The target is small ribosomal subunit protein bS6 from Hippea.

Target sequence: MRYYELLYIVRPTMGEDELKAFIEGVAERIKAEGGEILKNEVWQKRSLAYPIKKFKQGYYILVHYKSEADTPKRIEEFLRLKEDVLRFITTYMLKKDIKVYENKKEEDGKSE

Starting nanobody, numbered sequentially along its chain: EVQLVESGGGLVQAGGSLRLSCVASGITFGDAYMAWYRQPPGNERDWVATISSGGIRYADSVKGRFTVSRDNAKNTLYLQMNSLEPEDTATYYCWDFEGDIWGQGTLVTVSS

In silico complex, binder last:
Amino acid sequence: MRYYELLYIVRPTMGEDELKAFIEGVAERIKAEGGEILKNEVWQKRSLAYPIKKFKQGYYILVHYKSEADTPKRIEEFLRLKEDVLRFITTYMLKKDIKVYENKKEEDGKSE
Amino acid sequence: EVQLVESGGGLVQAGGSLRLSCVASGITFGDAYMAWYRQPPGNERDWVATISSGGIRYADSVKGRFTVSRDNAKNTLYLQMNSLEPEDTATYYCWDFEGDIWGQGTLVTVSS
């Protein structure tokens, strides 16, 4: 099991409800592939450093999840098929963020 | 136009060190989400490290030996490689997340 950070960008023309459903759908796919969601946030609609498919803005979505090593490849294959997804990357989670979740688990175990 | 140019590769003996540079043009460096990848001869491209505003992450195979840094004044991303092993032989690429832009690569050959 490892901790992963998925950052992806979706087209800026999604409505609020459509965006909410989309990011929940990605999280559900991660769960279906054996992942445990730790964070699933819309950061912000941001101006892009470069236009992507003529879009000058995009919604940045940050997902933290814990999974086996083969899950990230399966999630990226899923994202590659989504027309609304402009960019994505999966990398290891920062140690400081891992510590936040590990400390939370220790505190929960102590409050029996 | 955004361009990434890697340099600093060459032939080095096992146990040696090299510092790779990736110079960007047409981009404001700042907190850009960037990565180093490498492609060993006859193999697929492998992730090496990712830098973002929150920090840096490394693949297990290079952790503790490689260090990423960034000089915003020079628009340059660095990869300091220490304790090099023959298995580190590859063409090294820098990559920009938002633009999906790759450099041309710089060859590193580590002899035993």

All the structures and effects described here come from computation, and none has been measured by experiment.

The first mutant carries A32L and G99Y, and the model predicts greatly improved binding over the starting design. In the binder's CDR1, A32 has no steady partner, whereas leucine reaches the target's W43 and R46. In CDR3, Y99 rests against target A49, giving up the glycine's backbone hydrogen bond to target R87. Nearby, binder E98 and D100 gain salt bridges to target R46 and R87, respectively, while E98 lets go of target L48 and A49, and binder V2 leaves target Y50. Added nonpolar contact and better charge pairing probably outweigh those losses, though we cannot divide the credit between the changes. Both go forward in the running best.

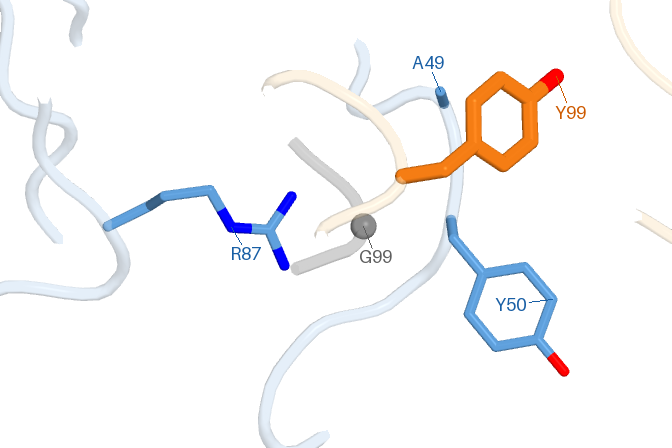
G99Y beside target A49, Y50 and R87, with the old side chain gray, the new one orange and the target's residues blue. Only one of the repeated predictions is pictured each time, with dashes for its possible hydrogen bonds; some don't hold up in repeat predictions, and the text doesn't count them.

With G54E and R57W, the binder is expected to grip the target far worse than the running best. In CDR2, G54 only grazes the target, but R57 forms a salt bridge with target E5 and lies along T91, Y92 and L94. The mutant cannot be placed reliably. Tryptophan is bulky and uncharged, so losing the pairing with E5 is a plausible cause. We keep neither change.

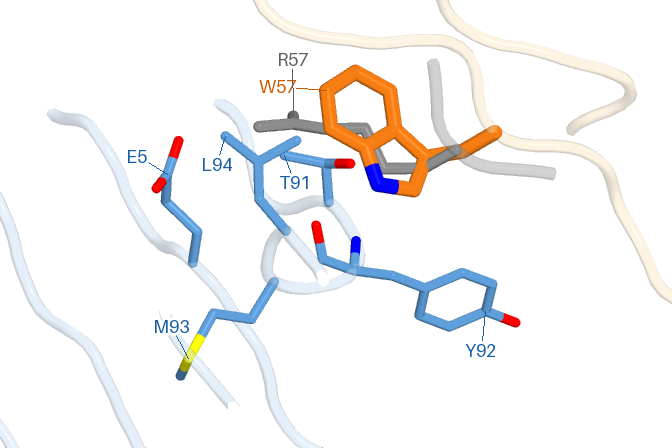
R57W among target E5, T91, Y92 and L94.

For the G54E and I56A mutant, predicted affinity rises relative to the running best. Where glycine merely brushes target L94 and K96, the binder's E54 forms a salt bridge with K96. Binder position 56 hardly meets L94 as either isoleucine or alanine. A negative charge near that lysine may be what helps, although the changes are not tested separately. This becomes the running best.

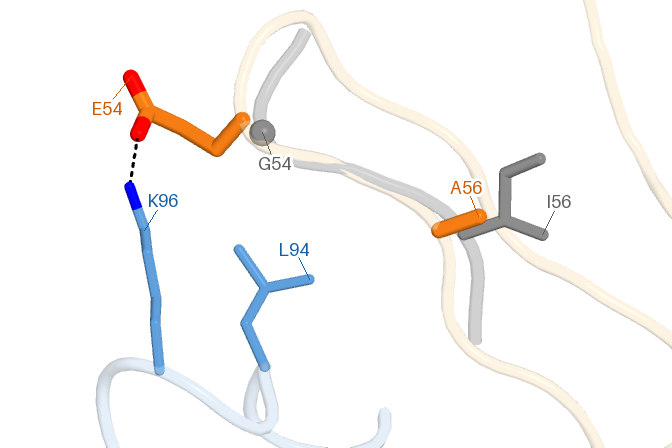
G54E and I56A near target L94 and K96.

Next come Y33V and F97L, for which the model predicts severely impaired binding. Binder Y33 hydrogen-bonds to target E5 and covers L7 and I89, while binder F97 sits against target L7, I9, R87, F88 and I89. No dependable arrangement emerges for the mutant. Both replacements are hydrophobic but smaller, which suggests that this patch on the target's strands needs the reach of aromatic rings. The running best stands.

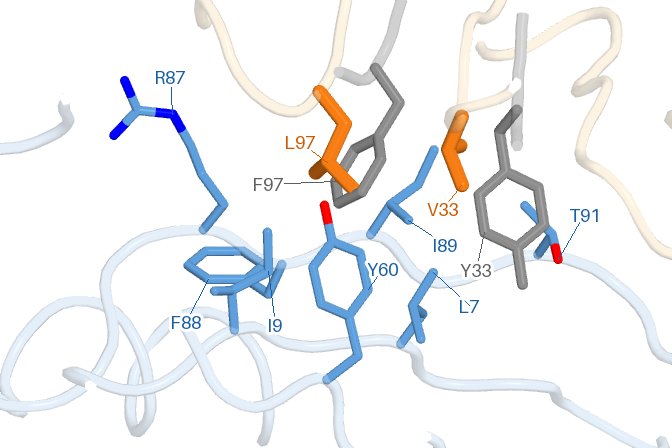
Y33V and F97L over target L7, I9, R87, F88 and I89.

With L32F and Y33K, the modelled grip is far worse. In the running best, L32 nestles among target L7, W43, R46 and Y60, with binder Y33 alongside. The model cannot settle on a complex for the mutant. Lysine might in principle pair with target E5, but it would put a charge over the nonpolar L7 and I89, and phenylalanine may fit the leucine's space poorly. Both changes are dropped.

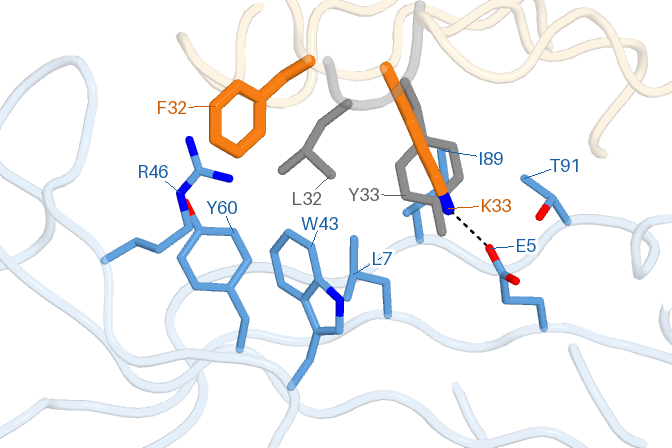
L32F and Y33K with target E5, L7, W43, R46, Y60 and I89.

For the E98G and D100R mutant, computed affinity falls sharply. These changes remove the binder acids that pair with target R46 and R87, and D100 also touches target Y50. The mutant's position is uncertain, but the chemistry suggests a reason: glycine offers R46 no countercharge, and arginine brings a like charge toward R87. Both acids stay.

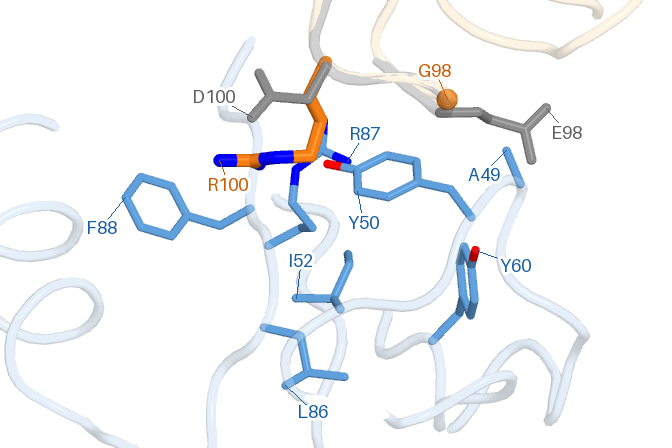
E98G and D100R, laid onto the running best's pose, near target A49, Y50, Y60 and R87.

The prediction for E54D and R57I is much weaker binding. The binder's D54 still pairs with target K96. Its I57 keeps contact with target Y92 and L94, but loses the arginine's salt bridge to E5, hydrogen bond to the Y92 backbone and packing against T91. Binder T50 also loses its hydrogen bond to T91, and target Y50 trades binder D100 for Y99. The missing polar bonds are the likelier explanation, and the mutant is set aside.

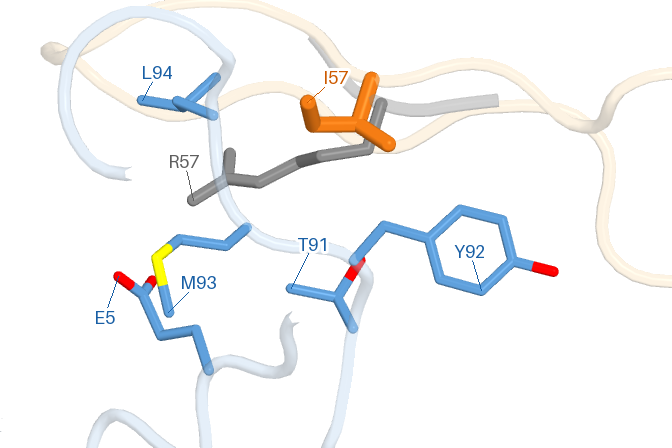
R57I facing target E5, T91, Y92 and L94.

With L32G and E54Y, the binder is predicted to hold the target far less well. Glycine has no side chain to fill the leucine's place by target W43 and Y60, and tyrosine lacks the charge that pairs with target K96. Either loss could matter, and without a trustworthy structure we cannot say more. Neither change is kept.

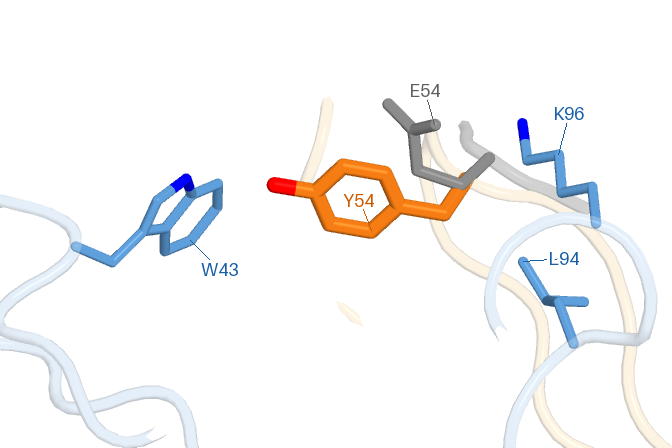
E54Y near target W43, L94 and K96.

For the mutant combining G55I, R57K and Y58P, expected affinity drops steeply. Binder G55 and Y58 only skim target L94 and Y92, respectively, but they flank R57 and its bonds to the target. The new contacts cannot be read with confidence. Lysine preserves the charge with fewer hydrogen-bonding options, while removing a glycine and adding a proline may distort this stretch of CDR2. We stay with the running best.

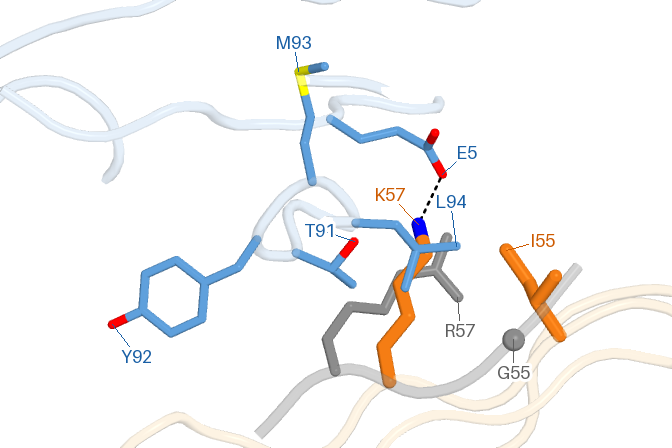
G55I and R57K alongside target E5, T91, Y92 and L94.

For L32R and G55D, the model gives strongly impaired binding. Binder D55 gains contact with target L94 and a salt bridge to K96, but binder E54 loses its own bridge to that lysine. Meanwhile, binder R32 abandons the leucine's site and just grazes target A49, perhaps repelled by target R46. In CDR3, E98 loses its bridge to R46 and F97 its backbone bond to target R87. New contacts with target Y60 and Y50 apparently do not compensate, and both changes are discarded.

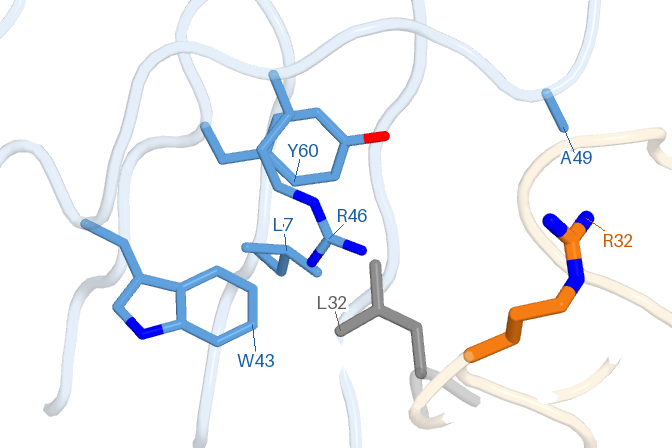
L32R with target L7, W43, R46, A49 and Y60.

With T50E, Y58H and E98Y, the computed grip is much poorer, and no clear binding geometry emerges. In the running best, T50 hydrogen-bonds to target T91, Y58 scarcely reaches target Y92, and E98 pairs with target R46. Glutamate may be too long for the threonine's place, and tyrosine cannot supply the lost salt bridge. The three effects cannot be separated, and none of the changes goes forward.

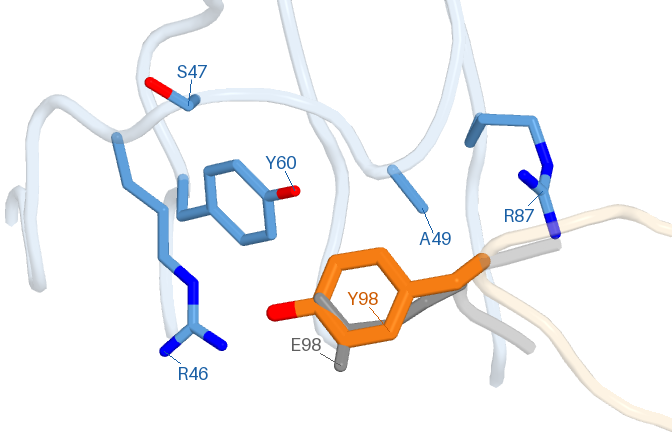
E98Y, superimposed on the running best's pose, near target R46, A49, Y60 and R87.

For the D31Y and Y99D mutant, predicted affinity falls. Binder D31 has a salt bridge to target R46, whereas tyrosine there finds no steady partner. Binder D99 exchanges the tyrosine's contact with target A49 for packing and a backbone hydrogen bond with Y50. Binder E54 picks up target L94, but L32 slips off target L7 and D100 off target Y50. The lost charge pair may contribute to the decline. The running best is unchanged.

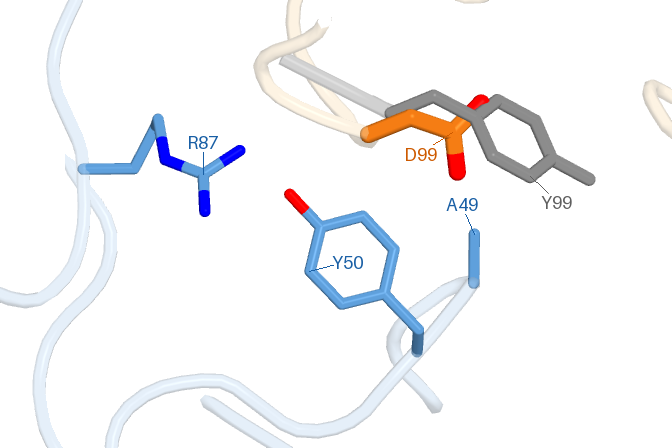
Y99D beside target A49, Y50 and R87.

Modelling Y33D, G55I and A56G gives greatly weakened binding, with no reliable placement on the target. Binder positions 55 and 56 have only glancing contact with target L94, so suspicion falls on binder position 33. Aspartate there would remove the ring from target L7 and I89 and put a negative charge near target E5. The CDR2 changes could also alter the loop's shape. All three are left behind.

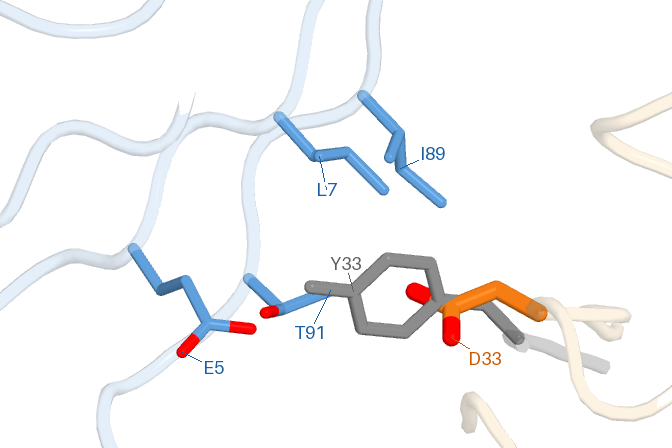
Y33D facing target E5, L7, I89 and T91.

With M34N, S53D and E54D, the binder is predicted to grip the target better. Binder positions 34 and 53 have no steady target contact before or after, and shortening E54 to aspartate gives up the salt bridge to target K96, leaving only a light touch on K96 and L94. The contacts do not explain this gain. Loop shape or longer-range attraction might, but that is conjecture. All three changes enter the running best.

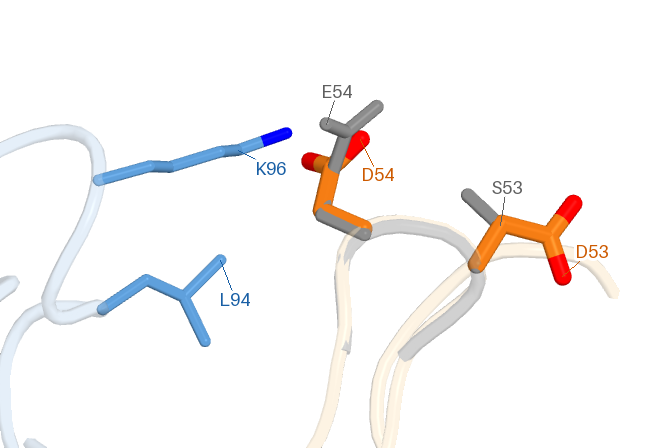
S53D and E54D near target L94 and K96.

For the L32F, G55E and D100E mutant, modelled affinity falls a long way. Binder E55 gains packing on target L94 and a bridge to K96, and binder E100 keeps the bridge to target R87 while adding a hydrogen bond to Y50. Binder F32 still meets target L7, W43 and Y60, but no longer R46. That arginine also loses its bridge to binder D31, and binder R57 leaves target T91. The larger ring may disturb the arrangement around R46, though it is not tested alone. We keep the running best.

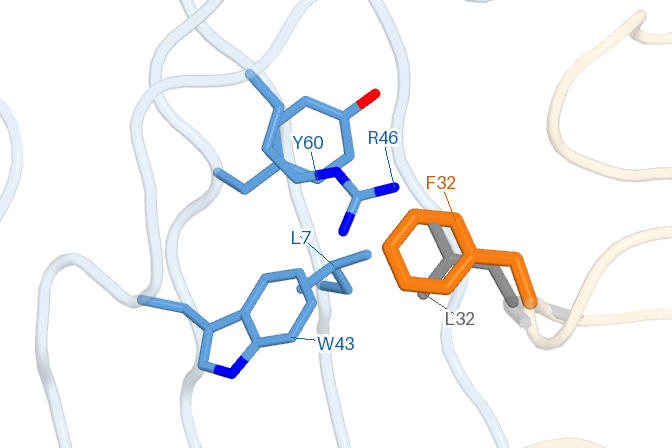
L32F among target L7, W43, R46 and Y60.

The model's verdict on L32A and D54K is severely impaired binding. Alanine loses the leucine's contacts with target L7, W43, R46 and Y60. Binder E98 swaps its bridge to R46 for a hydrogen bond to Y60, and binder F97 loses its backbone bond to target R87. Binder K54 makes a backbone hydrogen bond to target K96, but brings like charges together. The vacated leucine site seems the larger cost, and neither change is retained.

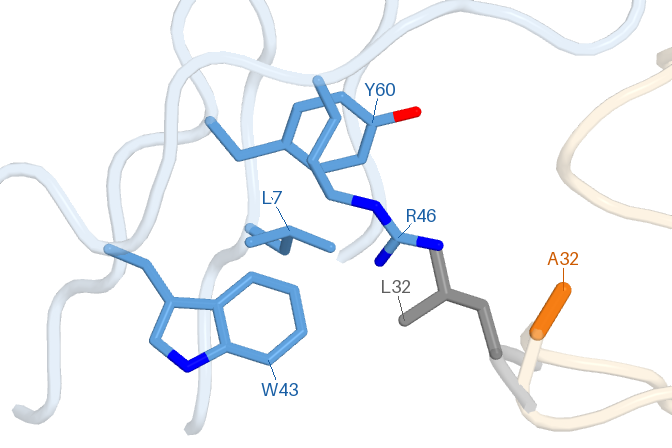
L32A opposite target L7, W43, R46 and Y60.

With R57K and Y58F, the expected grip is far worse. Binder K57 keeps the salt bridge to target E5 and the packing along T91, Y92 and L94, but lacks the hydrogen bond to the Y92 backbone. Binder position 58 remains at the fringe of Y92 with either ring. Arginine's branched tip may be needed to serve E5 and the backbone together, although the visible difference is small for so large a drop. Both changes are dropped.

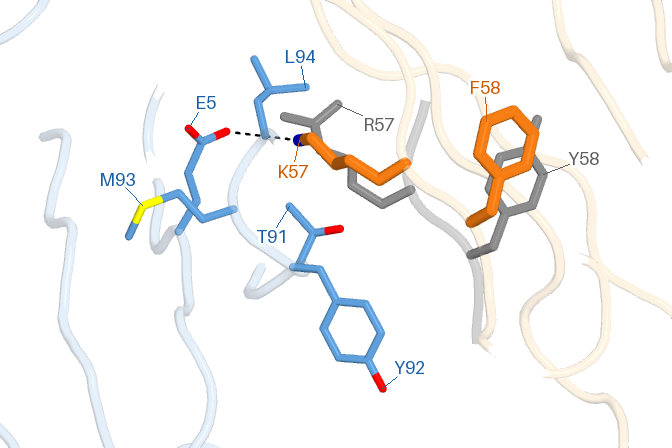
R57K and Y58F against target E5, T91, Y92 and L94.

For the D54E and F97Y mutant, computed affinity falls relative to the running best. Binder E54 regains the salt bridge to target K96. Binder Y97 keeps its contacts with target R87, F88 and I89 and adds a hydrogen bond to the L7 backbone, but loses contact with I9. Burying a hydroxyl in this nonpolar patch may cost more than the new bond returns. Neither change is adopted.

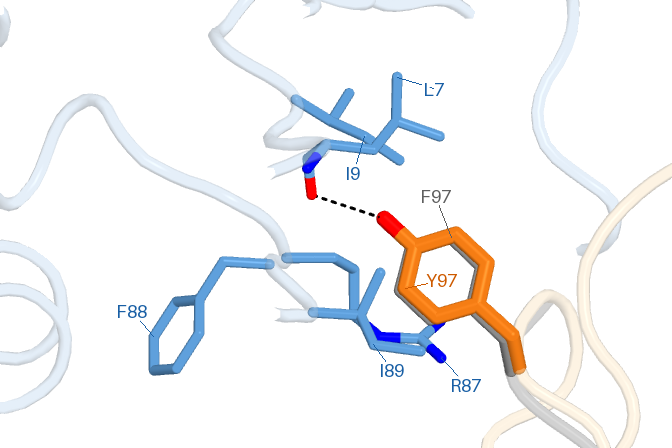
F97Y over target L7, I9, R87, F88 and I89.

The best design overall therefore carries A32L, M34N, S53D, G54D, I56A and G99Y. Its interface is modelled with confidence, and it is predicted to bind far better than the starting nanobody.

Final sequence: EVQLVESGGGLVQAGGSLRLSCVASGITFGDLYNAWYRQPPGNERDWVATISDDGARYADSVKGRFTVSRDNAKNTLYLQMNSLEPEDTATYYCWDFEYDIWGQGTLVTVSS

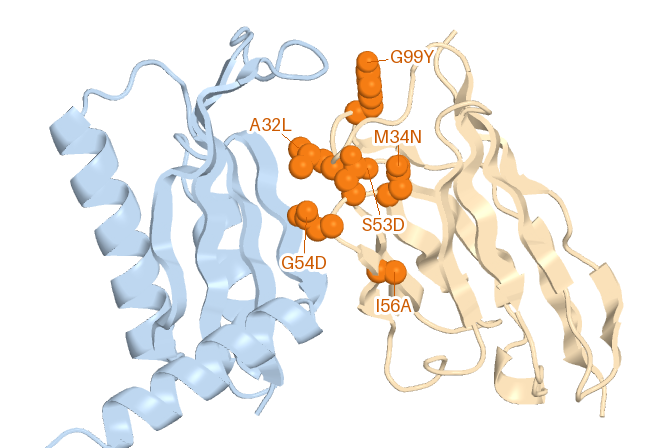
The whole final complex, with the target pale blue, the binder pale orange and side chains that differ from the start as orange spheres.

So what does this target want from a binder? The predictions favor a closely fitted nonpolar center: leucine at binder position 32 against target L7, W43, R46 and Y60, tyrosine at 33 covering target L7 and I89 while bonding to E5, and phenylalanine at 97 against target I9, F88 and I89. Binder W47, T50, W95 and Y99 extend that surface.

Around the center, they favor complementary charges. Binder R57 engages both target E5 and the Y92 backbone, binder D31 and E98 pair with target R46, binder D100 with target R87, and binder D60 with target R2. An acid at binder position 54 appears to suit the neighborhood of target K96, even without a direct salt bridge.

Because the changes always come in groups, the warnings are inferences. The predictions argue against shrinking, enlarging or charging the binder's L32, removing its rings at 33 and 97, adding a hydroxyl to F97, replacing R57 even with lysine, or stripping the acids that face the target's arginines. They favor preserving these central contacts over adding a salt bridge at the edge.